# A nanobody against a bacterial DUF4268 domain-containing protein

Target sequence: MTKQEKYPVYFQSLIDELREQHNFTNARRPGQGKPYYAFASGTTGIKYVAGFDSKGGQVYTALGIYSKDHEKNKAIFDALEERKSEIEGRFGMQLEWYRRDDIVRSSLGLWREGDIDSDEHALATIKAWHIENLLKFKAVFTSEIQRARETLQSF

Starting nanobody sequence: EVQLVESGGGLVQAGGSLRLSCAASGFTLSGASVTWYRQAPGKEREWVAAIIGGDFTFYADSVKGRFTISRDNSKNTVYLQMNSLKPEDTAVYYCNVNKQVEPRRFAEYWGQGTQVTVSS

The two are predicted to dock like this:
């Protein structure tokens, strides 16, 4: 199987477990051939993302600030970053923060080694890692996203 | 200060059973990937069984159908039930955990091991 054929299989398995065992999502099907899946957070333009780096060898879990409005994305990012120490304390480790002024999107997240071409045991390890961190992102960021939105409405 | 402590090893006749325990302190095993390895004298350490988040289990071919890995989250402990033991199963058994500690770095933890000896 090609990588593009393997991604839908992986993400279908991830989506099914997140829906059936964790009530994390109502999603039922992955996109075709994409090395990532972006789950709705309940806030337009903000996603919880699980993915494989397109260059291979790396896997990520992230909060994506993905609206089409550059200024809005950076304002949300900055509001979250003002609380970086508190957020990382609740999350239980440091995160990597990517403002990316040169593009519309911003994100923050974490990485591990892994590849879609890995064997069944390694892919199960990656899946468990994605589930753990997606759940942790939702647990920590639900209130932080709401706080950031309220801060922006005050200005 | 993560600690892993194996127990439950001992001497047993071929065909017998043992249950190994790996008890964790300093973090929770719920959702963690825990792997049992073994090392016989003069041999390299080899992978035996793993339990991964969502309680997926994996076994080396040499132990499939005889060994069962399980997790008891209330006791923060992973078990290896070893049935139909053979002299070839004689080894020191170790449990292993990899825990992410930074956005790009994992720390690896090992127990000190527990001896299993299977007499013919």
């Amino acid at each position: 199987m090609t990588k593009q054929e393997k991604y839908p299989v992986y993400f279908q398995s991830l989506i099914d477990e997140l829906r059936e065992q964790h009530n994390f999502t109502n999603a039922r099907r992955p996109g075709q051939g994409k090395p990532y899946y972006a789950f709705a957070s309940g806030t337009t333009g903000i996603k919880y993302v699980a993915g494989f780096d397109s260059k291979g060898g790396q896997v990520y879990t992230a909060l994506g600030i993905y609206s089409k409005d550059h200024e809005k994305n950076k304002a949300i990012f900055d509001a979250l970053e003002e609380r970086k120490s508190e957020i990382e304390g609740r999350f239980g480790m440091q995160l990597e923060w990517y403002r990316r002024d040169d593009i519309v999107r911003s994100s923050l997240g974490l990485w591990r080694e892994g590849d879609i071409d890995s064997d069944e045991h390694a892919l199960a390890t990656i899946k468990a890692w994605h589930i753990e961190n997606l759940l942790k992102f939702k647990a920590v960021f639900t209130s932080e996203i709401q706080r950031a939105r309220e801060t922006l409405q005050s200005f | 200060e993560v600690q892993l402590v194996e127990s439950g090893g001992g001497l047993v006749q071929a065909g017998g059973s043992l249950r190994l325990s790996c008890a964790a302190s300093g973090f929770t095993l719920s959702g963690a990937s825990v792997t049992w390895y073994r090392q016989a004298p003069g041999k390299e350490r080899e992978w035996v069984a793993a339990i991964i988040g969502g309680d997926f289990t994996f076994y080396a071919d040499s132990v499939k159908g005889r060994f069962t890995i399980s997790r008891d989250n209330s006791k923060n402990t992973v078990y290896l039930q070893m049935n139909s033991l053979k002299p070839e199963d004689t080894a020191v058994y170790y449990c292993n955990v990899n825990k992410q500690v930074e956005p790009r770095r994992f720390a690896e933890y090992w127990g000190q091991g527990t001896q299993v000896t299977v007499s013919s």

The site on the DUF4268 protein combined a helical face, including E120, H121, A124, T125 and W129, with strand residues E96, Y98 and L110 to R112 and the adjoining loop from M93 to L95. In the starting design, I52 and F58 of the binder's CDR2 rested on the helix, while Q100, P103, R104 and F106 of CDR3 met the strands, the loop and W129. Residues were numbered sequentially along each chain, without an antibody numbering scheme.

All structures and binding outcomes described here were computed, not measured. Each trial mutated the binder and was compared with the parent sequence, the best design up to that point.

## The CDR3 tip and CDR2

Trial 1 combined G54→K, F58→K, P103→M and R104→W, and was predicted to be severely damaging. No reliable binding mode emerged. In the parent sequence, F58 had lain against the target helix, P103 had made a backbone hydrogen bond with target W111, and R104 had formed a salt bridge with target E96. The loss could not be assigned to any one mutation.

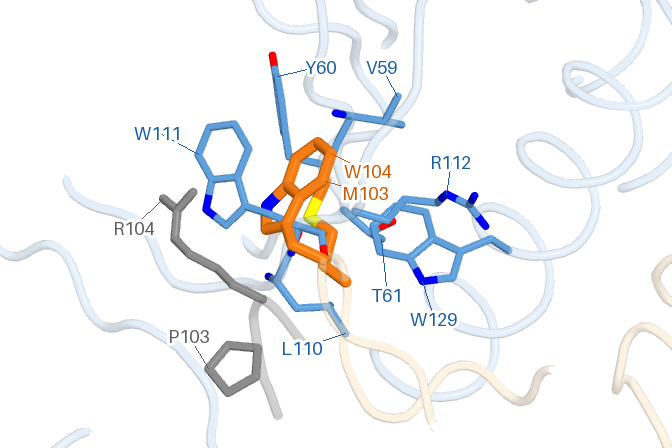
R104→W and P103→M laid onto the parent pose near target L110, W111 and R112, with old side chains gray, new ones orange and target residues blue. Each close-up shows one of several predicted models, with close polar atoms joined by dashes; the description keeps to bonds found in a majority of the models.

In trial 2, P103→I alone gave weaker predicted binding. Proline had touched target Q94, L95, E96 and L110 and paired with the W111 backbone; isoleucine, in an altered pose, reached only E96. The proline ring restricts its own backbone, and may have held the loop in the shape needed for that pairing.

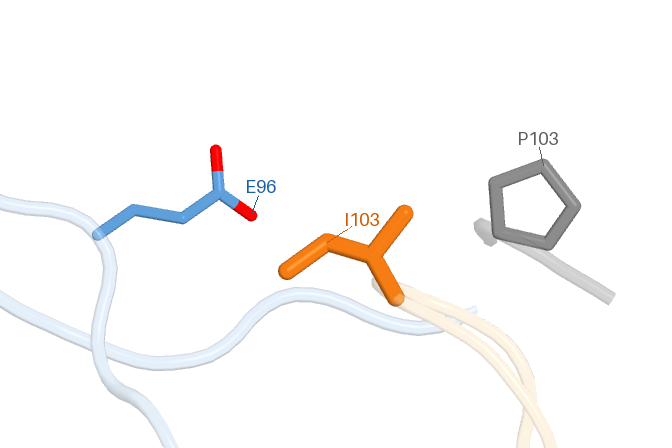
P103→I beside target E96, with the old binder laid onto the new pose.

Trial 3 introduced A50→G, E102→Y, P103→L and F106→D, a set strongly disfavored by the calculation. The complex could not be modelled with confidence. A50 and E102 had only grazed the target, whereas F106 had covered target R112 and W129. Replacing proline, or putting a charge where that ring had been, were both plausible causes.

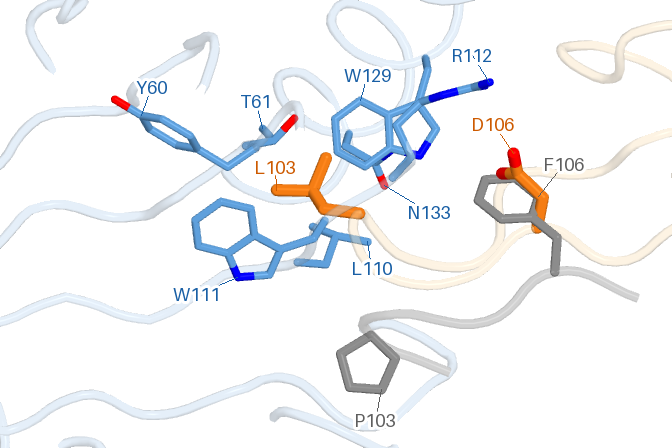
P103→L and F106→D laid onto the parent pose near target L110, W111, R112 and W129.

In trial 4, I52→L in CDR2 was expected to reduce affinity sharply. Isoleucine had fitted against target A124 and T125, but its isomer left no dependable pose. Because the two have the same size and similar hydrophobicity, the result suggested that this helical patch was sensitive to side-chain shape.

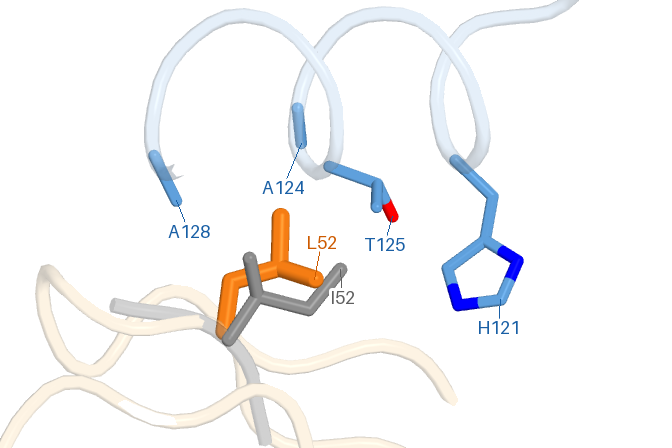
I52→L laid onto the parent pose near target H121, A124, T125 and A128.

## CDR3 beside the target loop

Trial 5, E102→M, was predicted to be neutral. Glutamate had brushed target M93, while methionine settled against Q94, and binder F56 gained a contact with target E17. The added contacts brought no clear benefit, and the starting design remained the parent sequence.

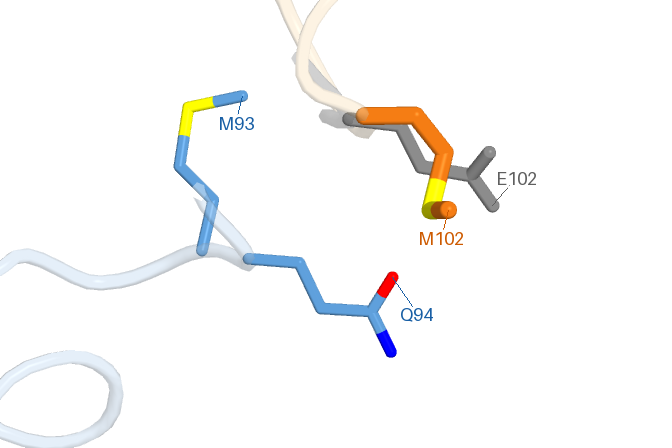
E102→M beside target M93 and Q94.

Trial 6 combined L29→I, G54→D, K99→R and E102→G, and was predicted to be advantageous. Positions 29 and 99 made no persistent target contact before or after, D54 lost the faint contact of glycine with target E17, and G102 lightly touched M93 and Q94. Binder F106 lost its contact with W129, and binder D55 came near the similarly charged E17. These contacts did not explain the gain. Glycine may have eased the turn before P103, but no mutation was isolated. All four were carried into the new parent sequence.

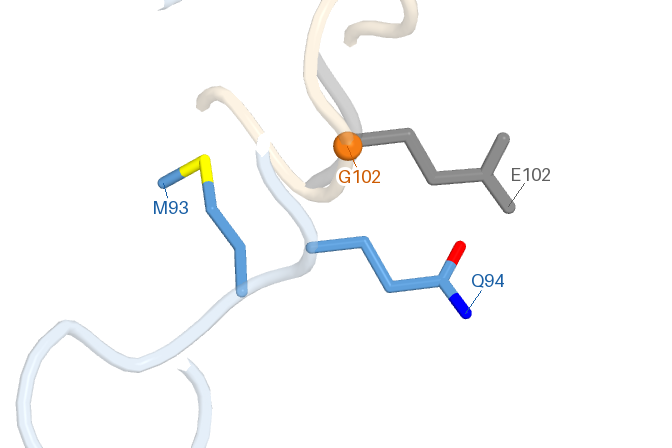
E102→G beside target M93 and Q94.

## CDR3 along the target strands

F106→Y, in trial 7, was predicted to be deleterious. Tyrosine kept the contact with target R112 and added hydrogen bonds to the W111 and R112 backbone. Meanwhile, binder I52 lost H121 and gained A128, and D55 moved away from E17. The new bonds may not have repaid the cost of stripping water from the hydroxyl or of shifting CDR2.

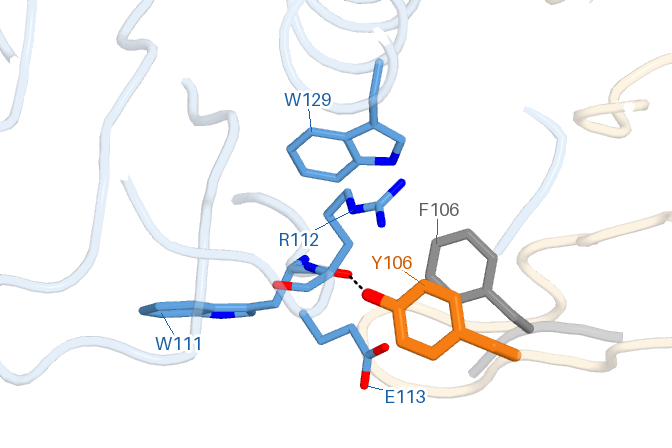
F106→Y near target W111, R112, E113 and W129.

In trial 8, P103→G made predicted binding much weaker. The contacts of proline with target Q94 to E96, L110 and W111 gave way to an uncertain pose. Glycine offers the same backbone carbonyl but neither rigidity nor a nonpolar side chain. Together with the isoleucine result, this pointed to a need for the ring itself.

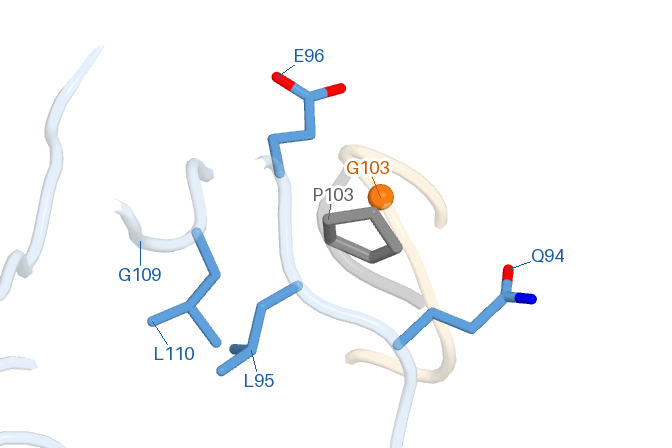
P103→G laid onto the parent pose near target Q94, L95, E96 and L110.

The calculation strongly disfavored R104→Y in trial 9. Arginine had formed a salt bridge with target E96, hydrogen-bonded to target Q58 and Y98, and lain against W111. Tyrosine yielded no credible complex, probably because an uncharged ring could not reproduce this polar network.

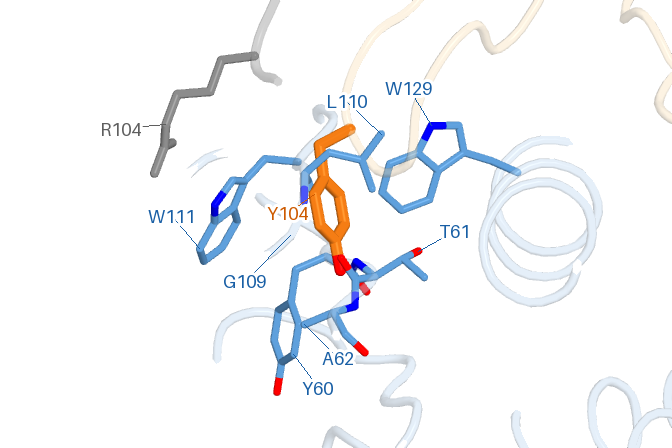
R104→Y laid onto the parent pose near target G109, L110 and W111.

## The helical face and the CDR3 turn

Trial 10 tested binder F58→I, which was expected to reduce affinity greatly. Phenylalanine had spanned target E120, H121 and A124, and no trustworthy pose was found without it. A shorter side chain that branches close to the backbone may have been unable to cover that stretch of helix.

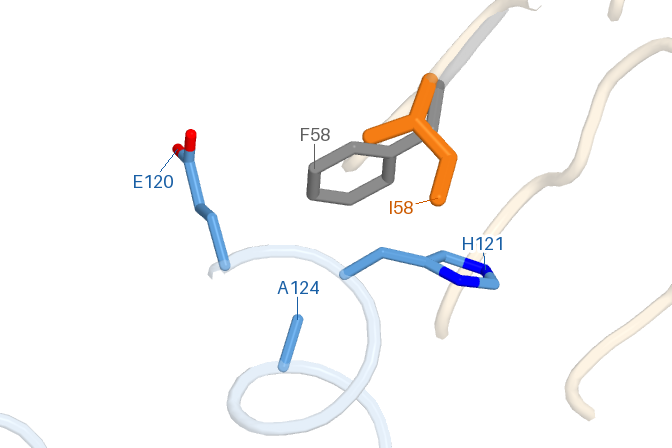
F58→I laid onto the parent pose near target E120, H121 and A124.

Trial 11 made I52→V, V101→N, G102→E and P103→I together and was predicted to be highly deleterious. The binder could no longer be placed reliably. I52 had by then been resting on target H121 and A124, while V101 and G102 had only skimmed the target loop. P103→I had already been disfavored alone, but the share of each mutation was unknown.

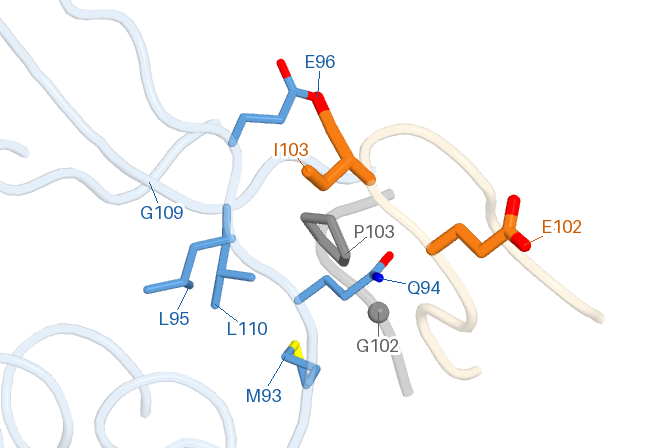
P103→I and G102→E near target M93, Q94, L95, E96 and L110.

V101→I, in trial 12, was predicted to be tolerated, without improving on the parent sequence. The marginal contact of valine with target M93 disappeared, as did the I52 contact with H121 and the approach of D55 to E17. Side-chain contact at position 101 appeared to contribute little.

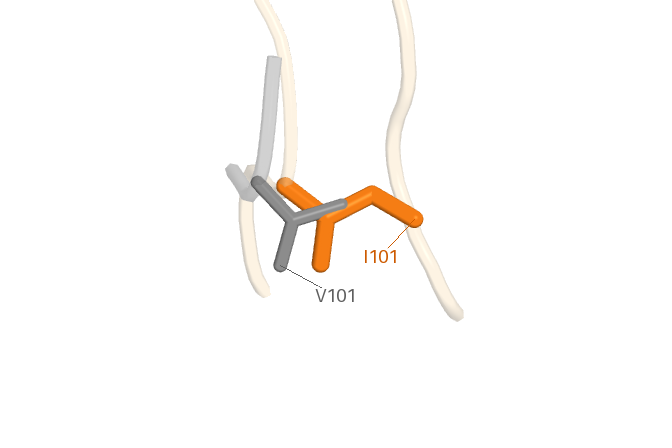
V101→I, with no target residue close enough to be drawn.

With R104→A in trial 13, predicted binding was far weaker. Alanine could not reach target Q58, E96 or Y98, and no convincing pose remained. Since a small replacement fared as poorly as a bulky one, crowding alone was an unlikely explanation; the charge and hydrogen bonding of arginine probably mattered.

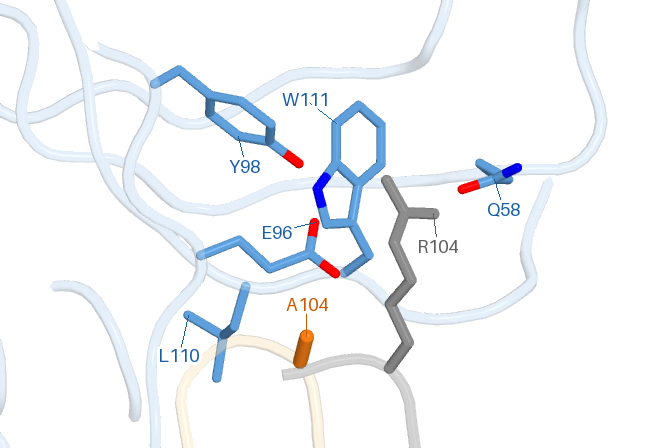
R104→A laid onto the parent pose near target Q58, E96, Y98 and W111.

## CDR2 along the helix

Trial 14 combined F56→W, F58→L, G102→Y and F106→W, and was disfavored by the calculation. Binder W56 lay against target A124 and K127, where phenylalanine had only grazed K127. Y102 met Q94, W106 added a W129 contact and a hydrogen bond to the W111 backbone, and binder T35 hydrogen-bonded to H121. However, L58 kept E120 and H121 but lost A124, and I52 lost H121. The larger aromatics may have added contacts at the expense of the existing fit.

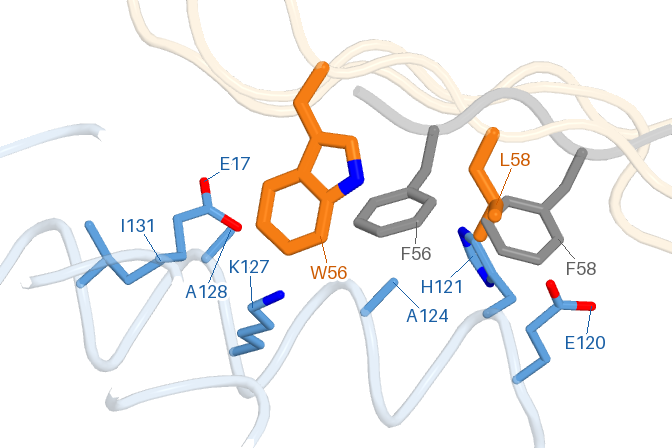
F58→L and F56→W near target E120, H121, A124 and K127.

In trial 15, I52→V, D55→N, F58→Y and G102→Q were together predicted to be very damaging. No well-defined complex was obtained. Although D55→N removed a negative charge near target E17, the set also altered both main helix contacts, shortening I52 and adding a hydroxyl to F58. Either change could have been responsible.

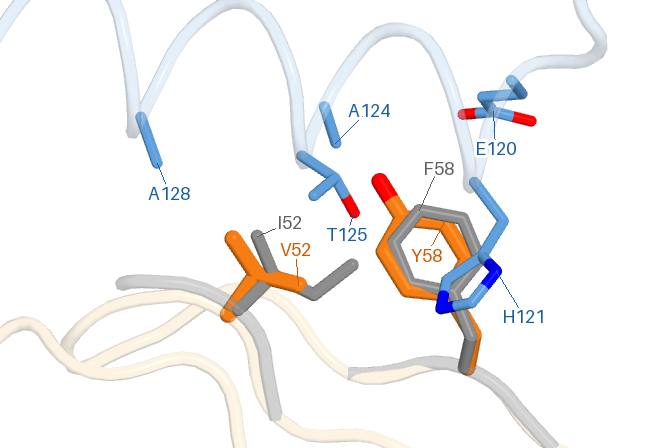
I52→V and F58→Y laid onto the parent pose near target E120, H121, A124 and T125.

Trial 16, F56→L, was predicted to be neutral and was not retained. A slight contact with target K127 was exchanged for an equally slight one with A124, and binder D54 replaced D55 as the acidic residue near target E17. The aromatic ring at this position seemed dispensable.

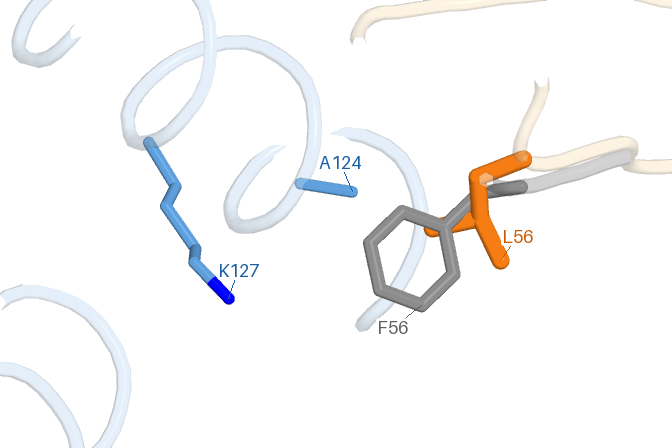
F56→L near target A124 and K127.

In trial 17, F56→Q was expected to enhance affinity. Glutamine likewise traded K127 for a light touch on A124, with D54 again near E17, so contacts did not distinguish it from leucine. A polar amide may simply have suited this peripheral position better than a hydrophobic group. The variant became the parent sequence.

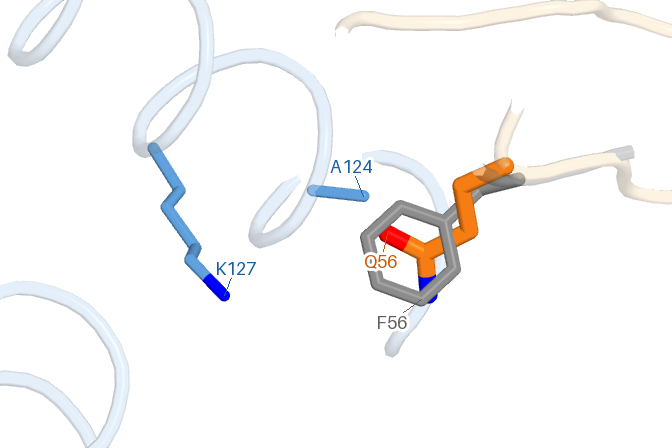
F56→Q near target A124 and K127.

## The base of CDR3

E108→D, in trial 18, was predicted to be beneficial and was retained. Neither residue made a lasting contact with the target, so the interface offered no direct explanation. Shortening the side chain while keeping its charge may have influenced the conformation of CDR3.

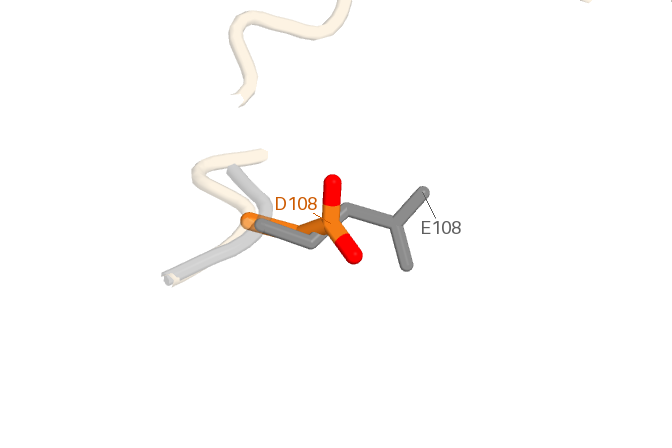
E108→D, with no target residue close enough to be drawn.

## The overall interface

The best design came from trial 18 and carried L29→I, G54→D, F56→Q, K99→R, E102→G and E108→D. Its predicted binding was much stronger than that of the starting design, and its interface was modelled with confidence.

Final nanobody sequence: EVQLVESGGGLVQAGGSLRLSCAASGFTISGASVTWYRQAPGKEREWVAAIIGDDQTFYADSVKGRFTISRDNSKNTVYLQMNSLKPEDTAVYYCNVNRQVGPRRFADYWGQGTQVTVSS

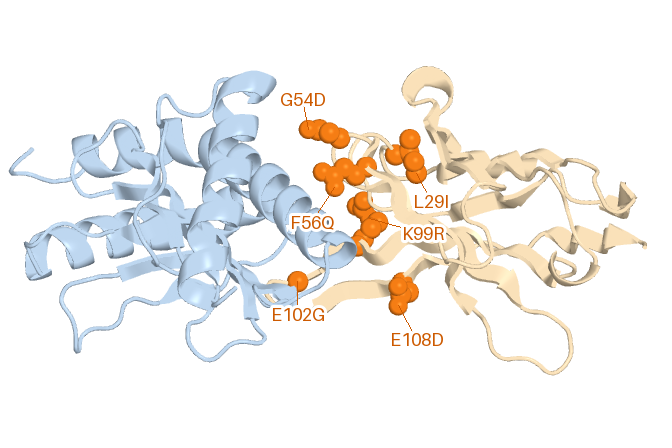
The whole final complex, with the target pale blue, the binder pale orange and side chains that differ from the start as orange spheres.

On the target helix, the predictions favored hydrophobic side chains of particular shapes: binder I52 against H121, A124 and T125, and F58 across E120, H121 and A124, joined by framework W47 at H121. Along the strands, they favored proline at 103 for backbone pairing with target W111, arginine at 104 for target E96 and Y98, and phenylalanine at 106 against R112 and W129. Binder Q100 hydrogen-bonded to target W129 and the W111 backbone, but was never varied.

The predicted gains came from the periphery, including polar glutamine at 56, aspartate at 108 and the set containing glycine at 102. Binder D54 remained near target E17, an unresolved pairing of like charges. The calculations argued against replacing P103 or R104, against even conservative changes such as I52→L and F106→Y, and against adding bulk or hydrogen bonds that disturbed the existing fit.